The target is a lipocalin-like domain-containing protein from Flavobacteriales: MLKNIWIGAIALLAVSSCGEDRDDDTTEQTTISKKIVGTWTIVKKESNGTNVPASLPCLNLGNFLFDSNNKLFENHNSVVTNNCITDTDNYTFTVDENNKKITAKNTQNDVLIYVVSSLSENELVLVNSEGSDTTKYTFSK

The starting binder is a nanobody, numbered sequentially along its chain: QLQLVESGGGLVQAGGSMRLSCAASRNINRFILGWHRQAPGKQRELVAKILRDYIDYADSVKGRFTISRDNTKNTVYLQMNSLKVEDTAVYYCAAQRRTNDRLYWGQGTQVTVSS

Every structure and every effect on binding described here comes from computation, not from experiment.

## Variant 1

Is leucine in place of Asp101, in the binder's CDR3, bad news for binding? No, it is predicted to be good news, and this variant becomes the reference, the design that further changes build on.

Leucine keeps the backbone hydrogen bond to target Ser47 and the packing against Ser47 and Val52, and adds Thr50. This uncharged patch probably suits a hydrophobic side chain better than a carboxylate.

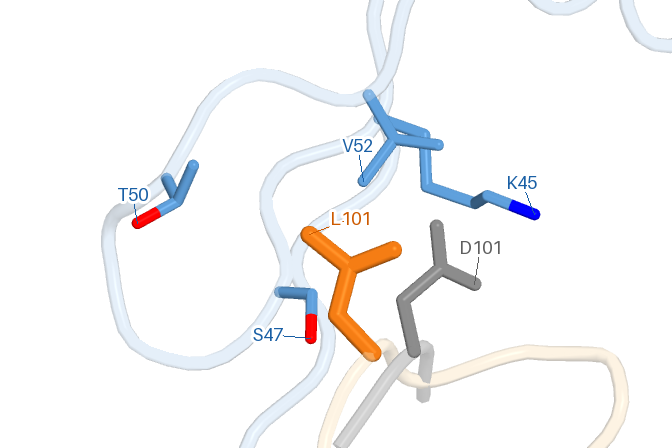
Leucine (orange) in place of Asp101 (gray), with target Lys45, Ser47, Thr50 and Val52 (blue). Only one of the repeated predictions is pictured each time, with dashes for its possible hydrogen bonds; only those that persist from model to model count as bonds in the text.

## Variant 2

Do lysines in place of binder Asn27 and Leu51, alanine in place of Arg98 and histidine in place of Asn100 help or hurt? They hurt predicted binding badly, so the reference stays.

The variant cannot be placed reliably on the target. In the reference, Arg98 forms salt bridges with target Asp87 and Asp89, while Asn100 hydrogen-bonds to target Ser47, Asn48, Thr134 and Thr135. Disrupting these could be costly, but no change is isolated.

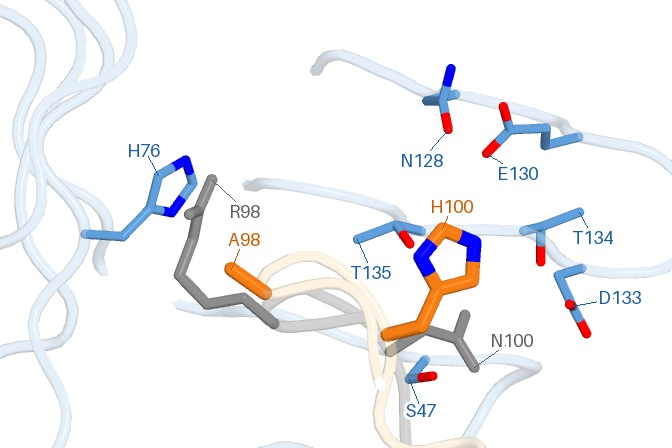
Histidine in place of Asn100 and alanine in place of Arg98, with target Ser47, His76 and Thr135.

## Variant 3

Do aspartate in place of Arg97 and glutamine in place of Asn100, both in CDR3, leave binding intact? No, they are predicted to impair it and are not kept.

Asp97 loses arginine's salt bridges to target Glu130 and Asp133, and Gln100 drops the hydrogen bonds to target Asn48 and Thr134. Either loss may contribute.

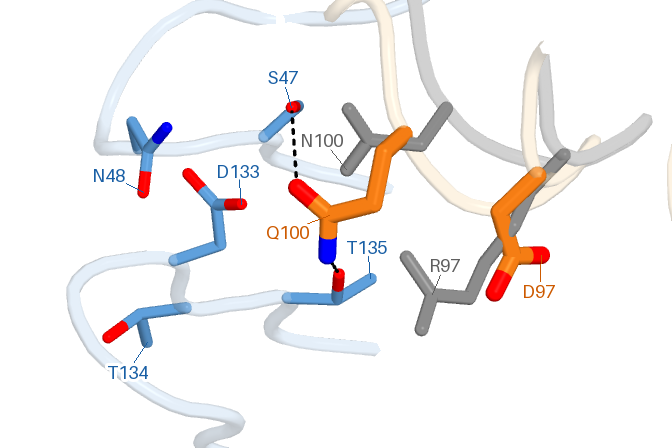
Glutamine in place of Asn100 and aspartate in place of Arg97, old binder overlaid on the new pose, with target Ser47, Asn48 and Asp133.

## Variant 4

With lysine in place of Arg52 in CDR2, does the binder bind more or less avidly? Apparently neither; predicted binding looks unchanged, and the reference stands.

Lysine preserves the salt bridges to target Asp87 and Asp89 and adds a hydrogen bond to the Thr88 backbone. Either positive side chain seems to serve this acidic patch.

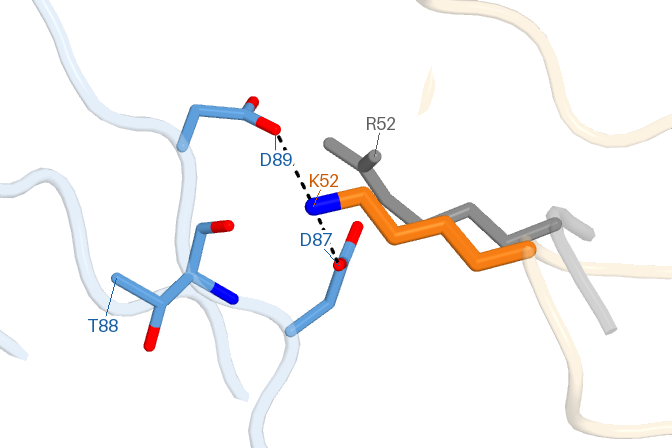
Lysine in place of Arg52, with target Asp87, Thr88 and Asp89.

## Variant 5

Is the binder with leucine in place of Tyr54 and glutamine in place of Arg102 a weaker or stronger partner? Weaker, the prediction suggests, so it is set aside.

Leu54 still rests against target Val80 and Ile85. Neutral Gln102 gives up the salt bridge to target Asp133 and the hydrogen bond to Ser132, a plausible cause, although the changes are not separated.

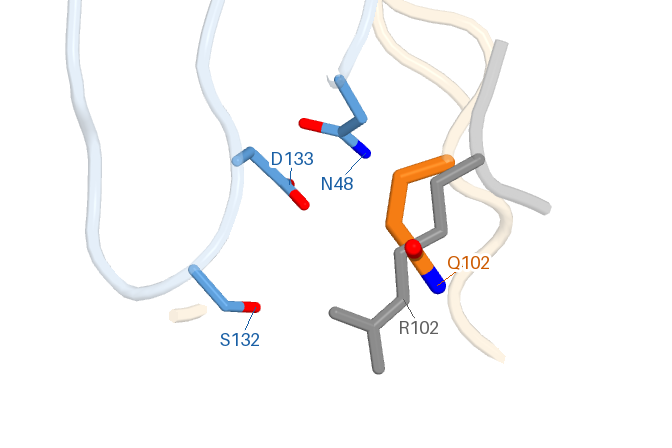
Glutamine in place of Arg102, with target Asn48, Ser132 and Asp133.

## Variant 6

How do histidine in place of Thr99 and asparagine in place of Arg102, both in CDR3, alter recognition of the target? Modelled recognition worsens, and neither is kept.

His99 gains contact with target Leu112 and a hydrogen bond to Tyr137, but the short, neutral Asn102 hardly reaches the target. Losing the salt bridge to target Asp133 again accompanies a setback, suggesting that this charge pair matters.

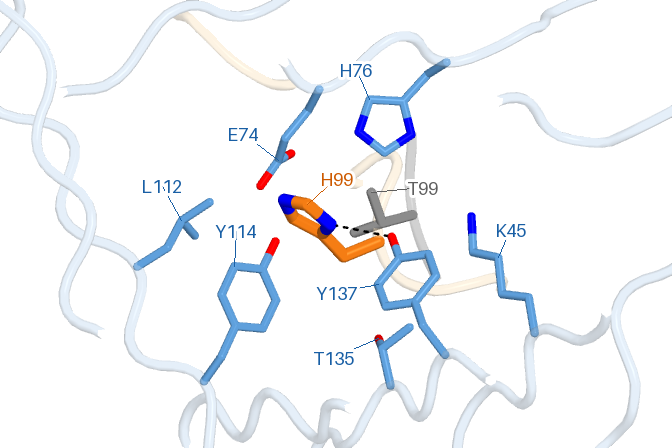
Histidine in place of Thr99, with target Leu112, Thr135 and Tyr137.

## Variant 7

Is threonine in place of Asp53 in CDR2 bad news for binding? No, the prediction is neither good nor bad, and the reference stays.

Neither residue holds a lasting contact with the target, which probably explains why removing the charge matters so little.

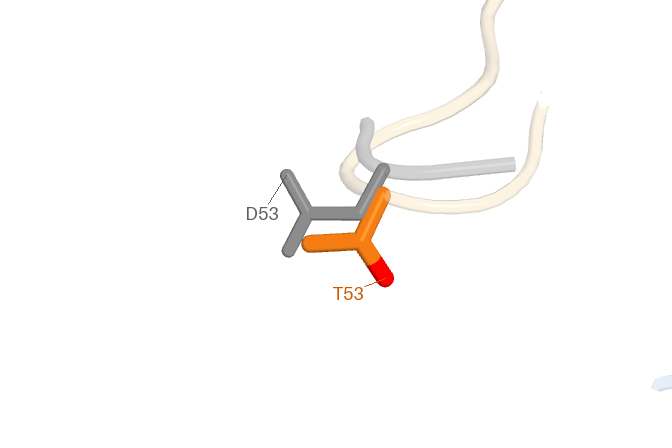
Threonine in place of Asp53, with no target residue near enough to show.

## Variant 8

Do tryptophan in place of Lys49 and threonine in place of Asp53, both in CDR2, help or hurt? They help predicted binding, and both enter the reference.

Lys49 has no stable contact, whereas Trp49 lies against target Val80, Thr81 and Ile85 and hydrogen-bonds to Thr81. The binder shifts, bringing its Gln96 against target Trp6. Since Thr53 alone is neutral, the gain probably comes from the large ring covering a mostly hydrophobic patch.

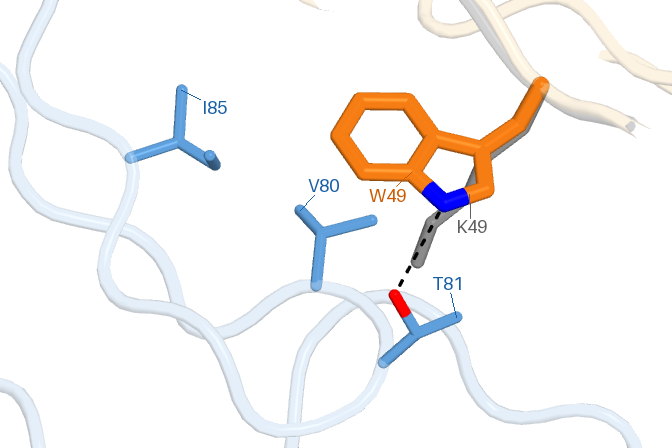
Tryptophan in place of Lys49, old binder overlaid on the new pose, with target Val80, Thr81 and Ile85.

## Variant 9

Do lysine in place of binder Arg52, histidine in place of Tyr54, aspartate in place of Arg97 and glutamine in place of Asn100 leave binding intact? Yes, and they are predicted to improve it, giving a new reference.

Gln100 now keeps all of asparagine's hydrogen bonds and also presses against target Ser47, while His54 matches tyrosine's contacts. Yet Lys52 loses the salt bridge to target Asp87, and Asp97 trades salt bridges for a like charge beside target Glu130. The contacts do not explain the gain. Asp97 and Gln100 together hurt in variant 3, so context seems to matter.

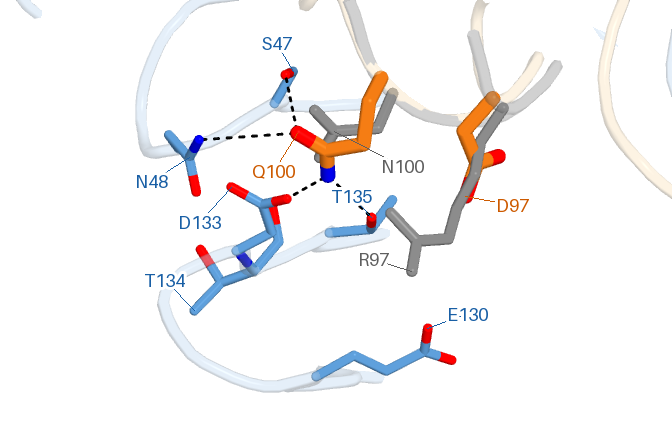
Glutamine in place of Asn100 and aspartate in place of Arg97, with target Ser47, Asn48, Glu130 and Asp133.

## Variant 10

With glutamate in place of Leu103 in CDR3, does the binder bind more or less avidly? Apparently neither; computed binding is about the same, and leucine stays.

Glutamate leaves target Trp6 for Asn4 and Ile5, hydrogen-bonding to the Ile5 backbone. The new contacts may simply offset the lost one.

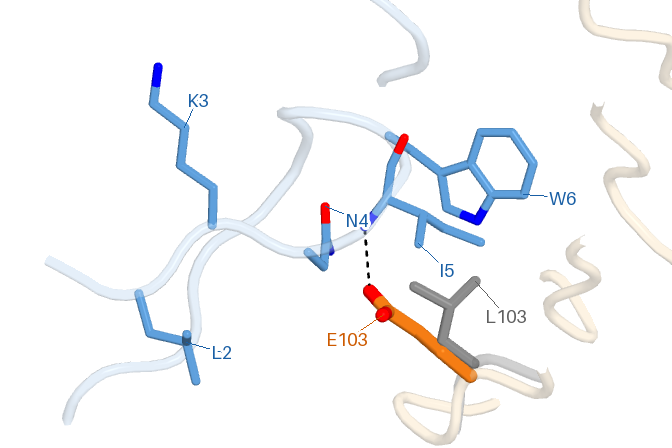
Glutamate in place of Leu103, with target Asn4, Ile5 and Trp6.

## Variant 11

Is the binder with arginine in place of Lys52, tyrosine in place of His54, arginine in place of Gln96 and proline in place of Leu101 a weaker or stronger partner? Far weaker, by prediction, so the reference holds.

Proline has no backbone NH, and the hydrogen bond to target Ser47 disappears, along with packing against Thr50 and Val52. The binder shifts, and its Arg96 and Ile32 lose target Trp6 and Ile7. The other changes restore previously tolerated residues, making Pro101 and Arg96 the likelier causes.

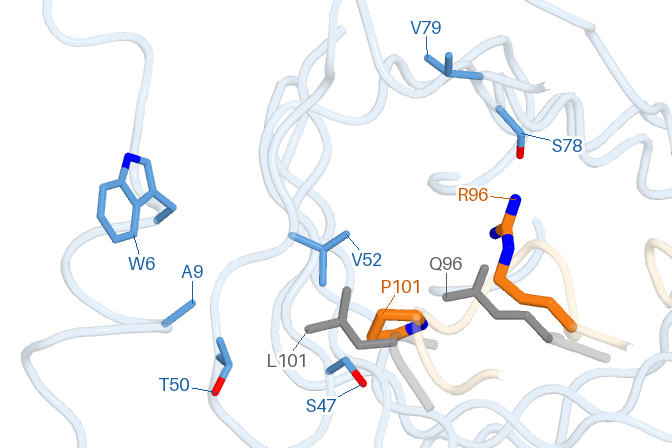
Proline in place of Leu101 and arginine in place of Gln96, with target Trp6, Ser47, Val52 and Val79.

## Variant 12

How does threonine in place of Ile55 in CDR2 alter recognition? Predicted recognition is essentially unchanged, and isoleucine stays.

Neither side chain engages the target consistently, so polarity here seems to matter little.

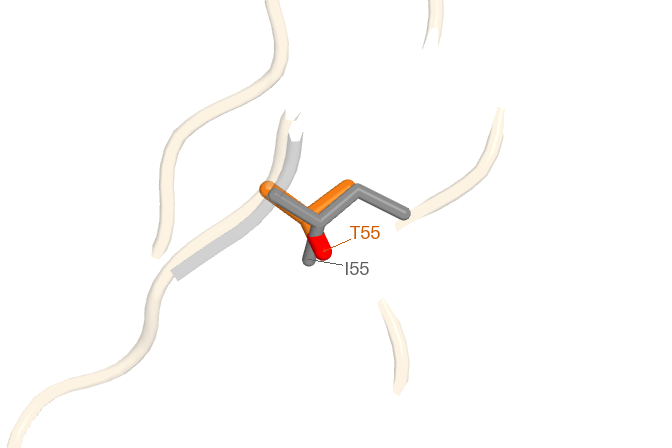
Threonine in place of Ile55, with no target residue near enough to show.

## Variant 13

Are tryptophan in place of Ala94 and serine in place of Leu101, both in CDR3, bad news for binding? Yes, the prediction is very bad news, and both are dropped.

Ala94 fits against target Trp6, but tryptophan, perhaps too bulky, loses that contact, as do binder Ile32 and Gln96. Small, polar Ser101 hydrogen-bonds to target Lys45 but abandons Ser47, Thr50 and Val52. Either disruption could be responsible.

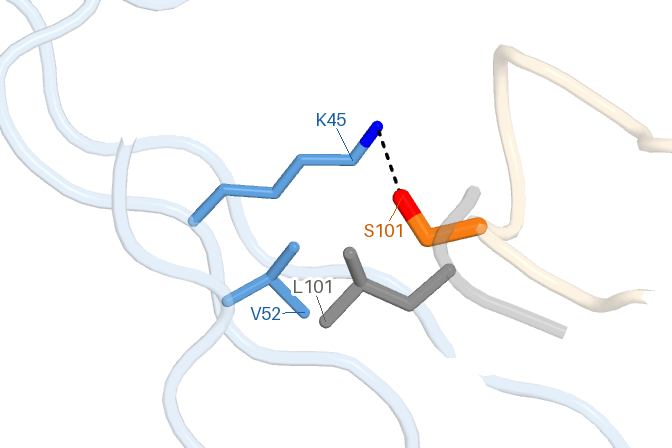
Serine in place of Leu101, old binder overlaid on the new pose, with target Lys45 and Val52.

## Variant 14

In CDR3, do leucine in place of Arg98, valine in place of Thr99, tyrosine in place of Arg102 and tryptophan in place of Tyr104 help or hurt? They hurt modelled binding severely and are discarded.

No dependable bound arrangement emerges. In the reference, Thr99 and Tyr104 only graze the target, while the arginines pair with target Asp87, Asp89 and Asp133. Removing those positive charges is the likeliest explanation, though it is not tested separately.

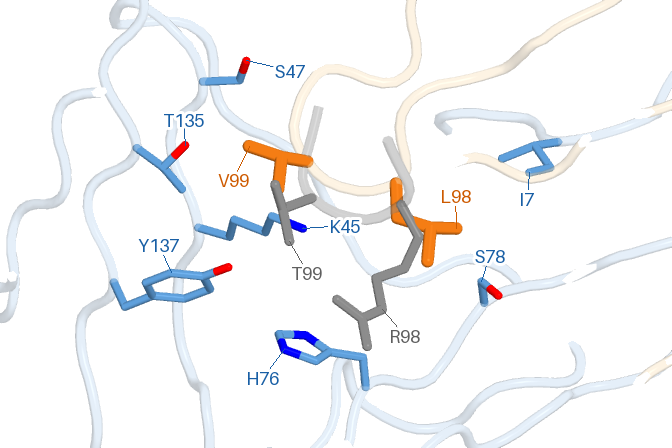
Leucine in place of Arg98 and valine in place of Thr99, with target Lys45, His76 and Tyr137.

## Variant 15

Do valines in place of binder Leu33 and Leu103 leave binding intact? Yes, it is predicted to be essentially untouched, and the reference stays.

Leu33 only brushes target Trp6, while Leu103 rests against it. Neither shorter valine holds a contact, and binder Ile32 and Gln96 lose target Ile7, so these contacts appear dispensable.

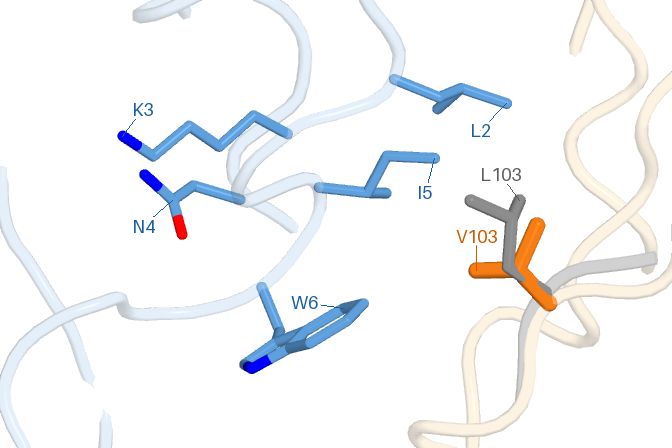
Valine in place of Leu103, with target Leu2 through Trp6.

## Variant 16

With tyrosine in place of Asn27, tryptophan in place of Ile32, tyrosine in place of Leu101 and threonine in place of Arg102, does the binder bind more or less avidly? Far less avidly, the prediction suggests, so none is kept.

Both tyrosines gain contacts, but Thr102 loses the salt bridge to target Asp133. The binder shifts, with Trp32 in CDR1 meeting target Val80 instead of Trp6 and Ile7. These losses seem to outweigh the gains.

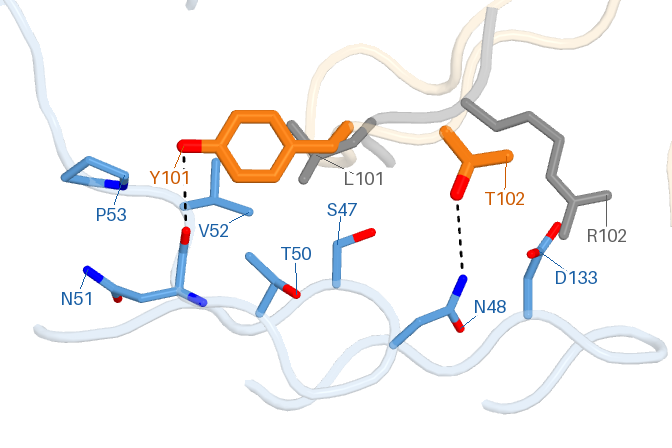
Tyrosine in place of Leu101 and threonine in place of Arg102, with target Ser47, Asn51, Val52 and Asp133.

## Variant 17

Is the binder with methionine in place of Ile32, glutamine in place of Asp56, leucine in place of Gln96 and histidine in place of Leu101 a weaker or stronger partner? Much weaker, as modelled, and the reference remains.

The binder moves, Met32 and Leu96 let go of target Trp6 and Ile7, and His101 loses the backbone hydrogen bond to target Ser47. Binder position 56 stays marginal. Hydrophobicity alone seems insufficient to hold target Trp6, though no single change can be blamed.

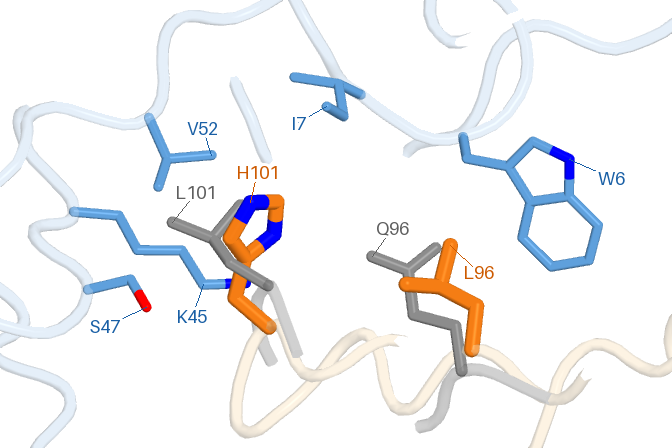
Histidine in place of Leu101 and leucine in place of Gln96, old binder overlaid on the new pose, with target Trp6, Ile7 and Ser47.

## Variant 18

How do tryptophan in place of binder Ile32 and glutamine in place of His54 alter recognition? Predicted recognition worsens sharply, and neither is kept.

In a shifted pose, Trp32 loses target Trp6 and Ile7, while Gln54 loses the hydrogen bond to target Thr86 and scarcely reaches Ile85. Both Trp32 variants reposition the binder, hinting that the ring is too large here.

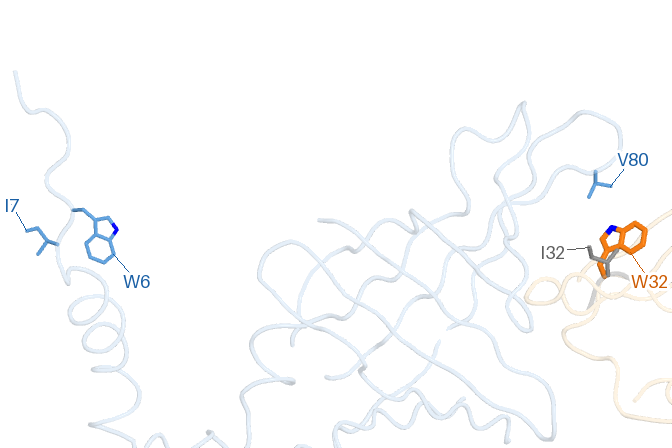
Tryptophan in place of Ile32, with target Trp6, Ile7 and Val80.

## The resulting design

Variant 9 is the best overall, predicted to bind far better than the start, with a confidently modelled interface. It carries forward Trp49, Lys52, Thr53, His54, Asp97, Gln100 and Leu101.

Its sequence is: QLQLVESGGGLVQAGGSMRLSCAASRNINRFILGWHRQAPGKQRELVAWILKTHIDYADSVKGRFTISRDNTKNTVYLQMNSLKVEDTAVYYCAAQDRTQLRLYWGQGTQVTVSS

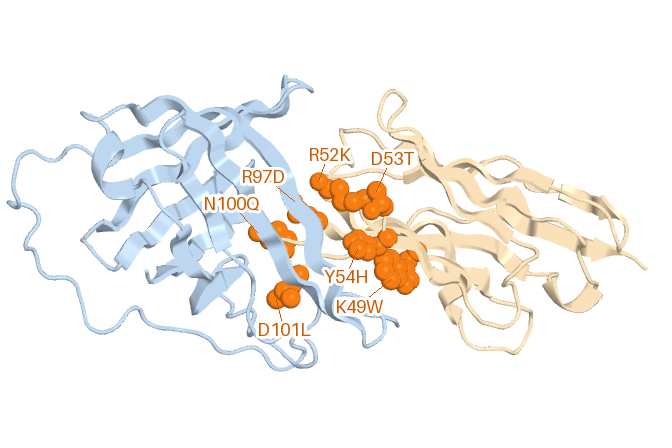
The final complex, target pale blue and binder pale orange, with side chains that differ from the start as orange spheres.

The predictions favor positive charge facing the target's aspartates: lysine or arginine at binder position 52 and arginine at 98 for target Asp87 and Asp89, and arginine at 102 for target Asp133. They also favor hydrophobic cover, with binder Trp49 over target Val80 and Ile85, and binder Leu101 over target Thr50 and Val52. An amide at binder position 100 supplies hydrogen bonds around target Ser47 and Thr135, histidine or tyrosine at 54 meets target Ile85, and binder Ile32, Ala94 and Gln96 hold target Trp6.

Judging from combined changes, the predictions disfavor removing the arginines at binder positions 98 and 102, adding bulk at 32 or 94, and replacing Gln96 or Leu101.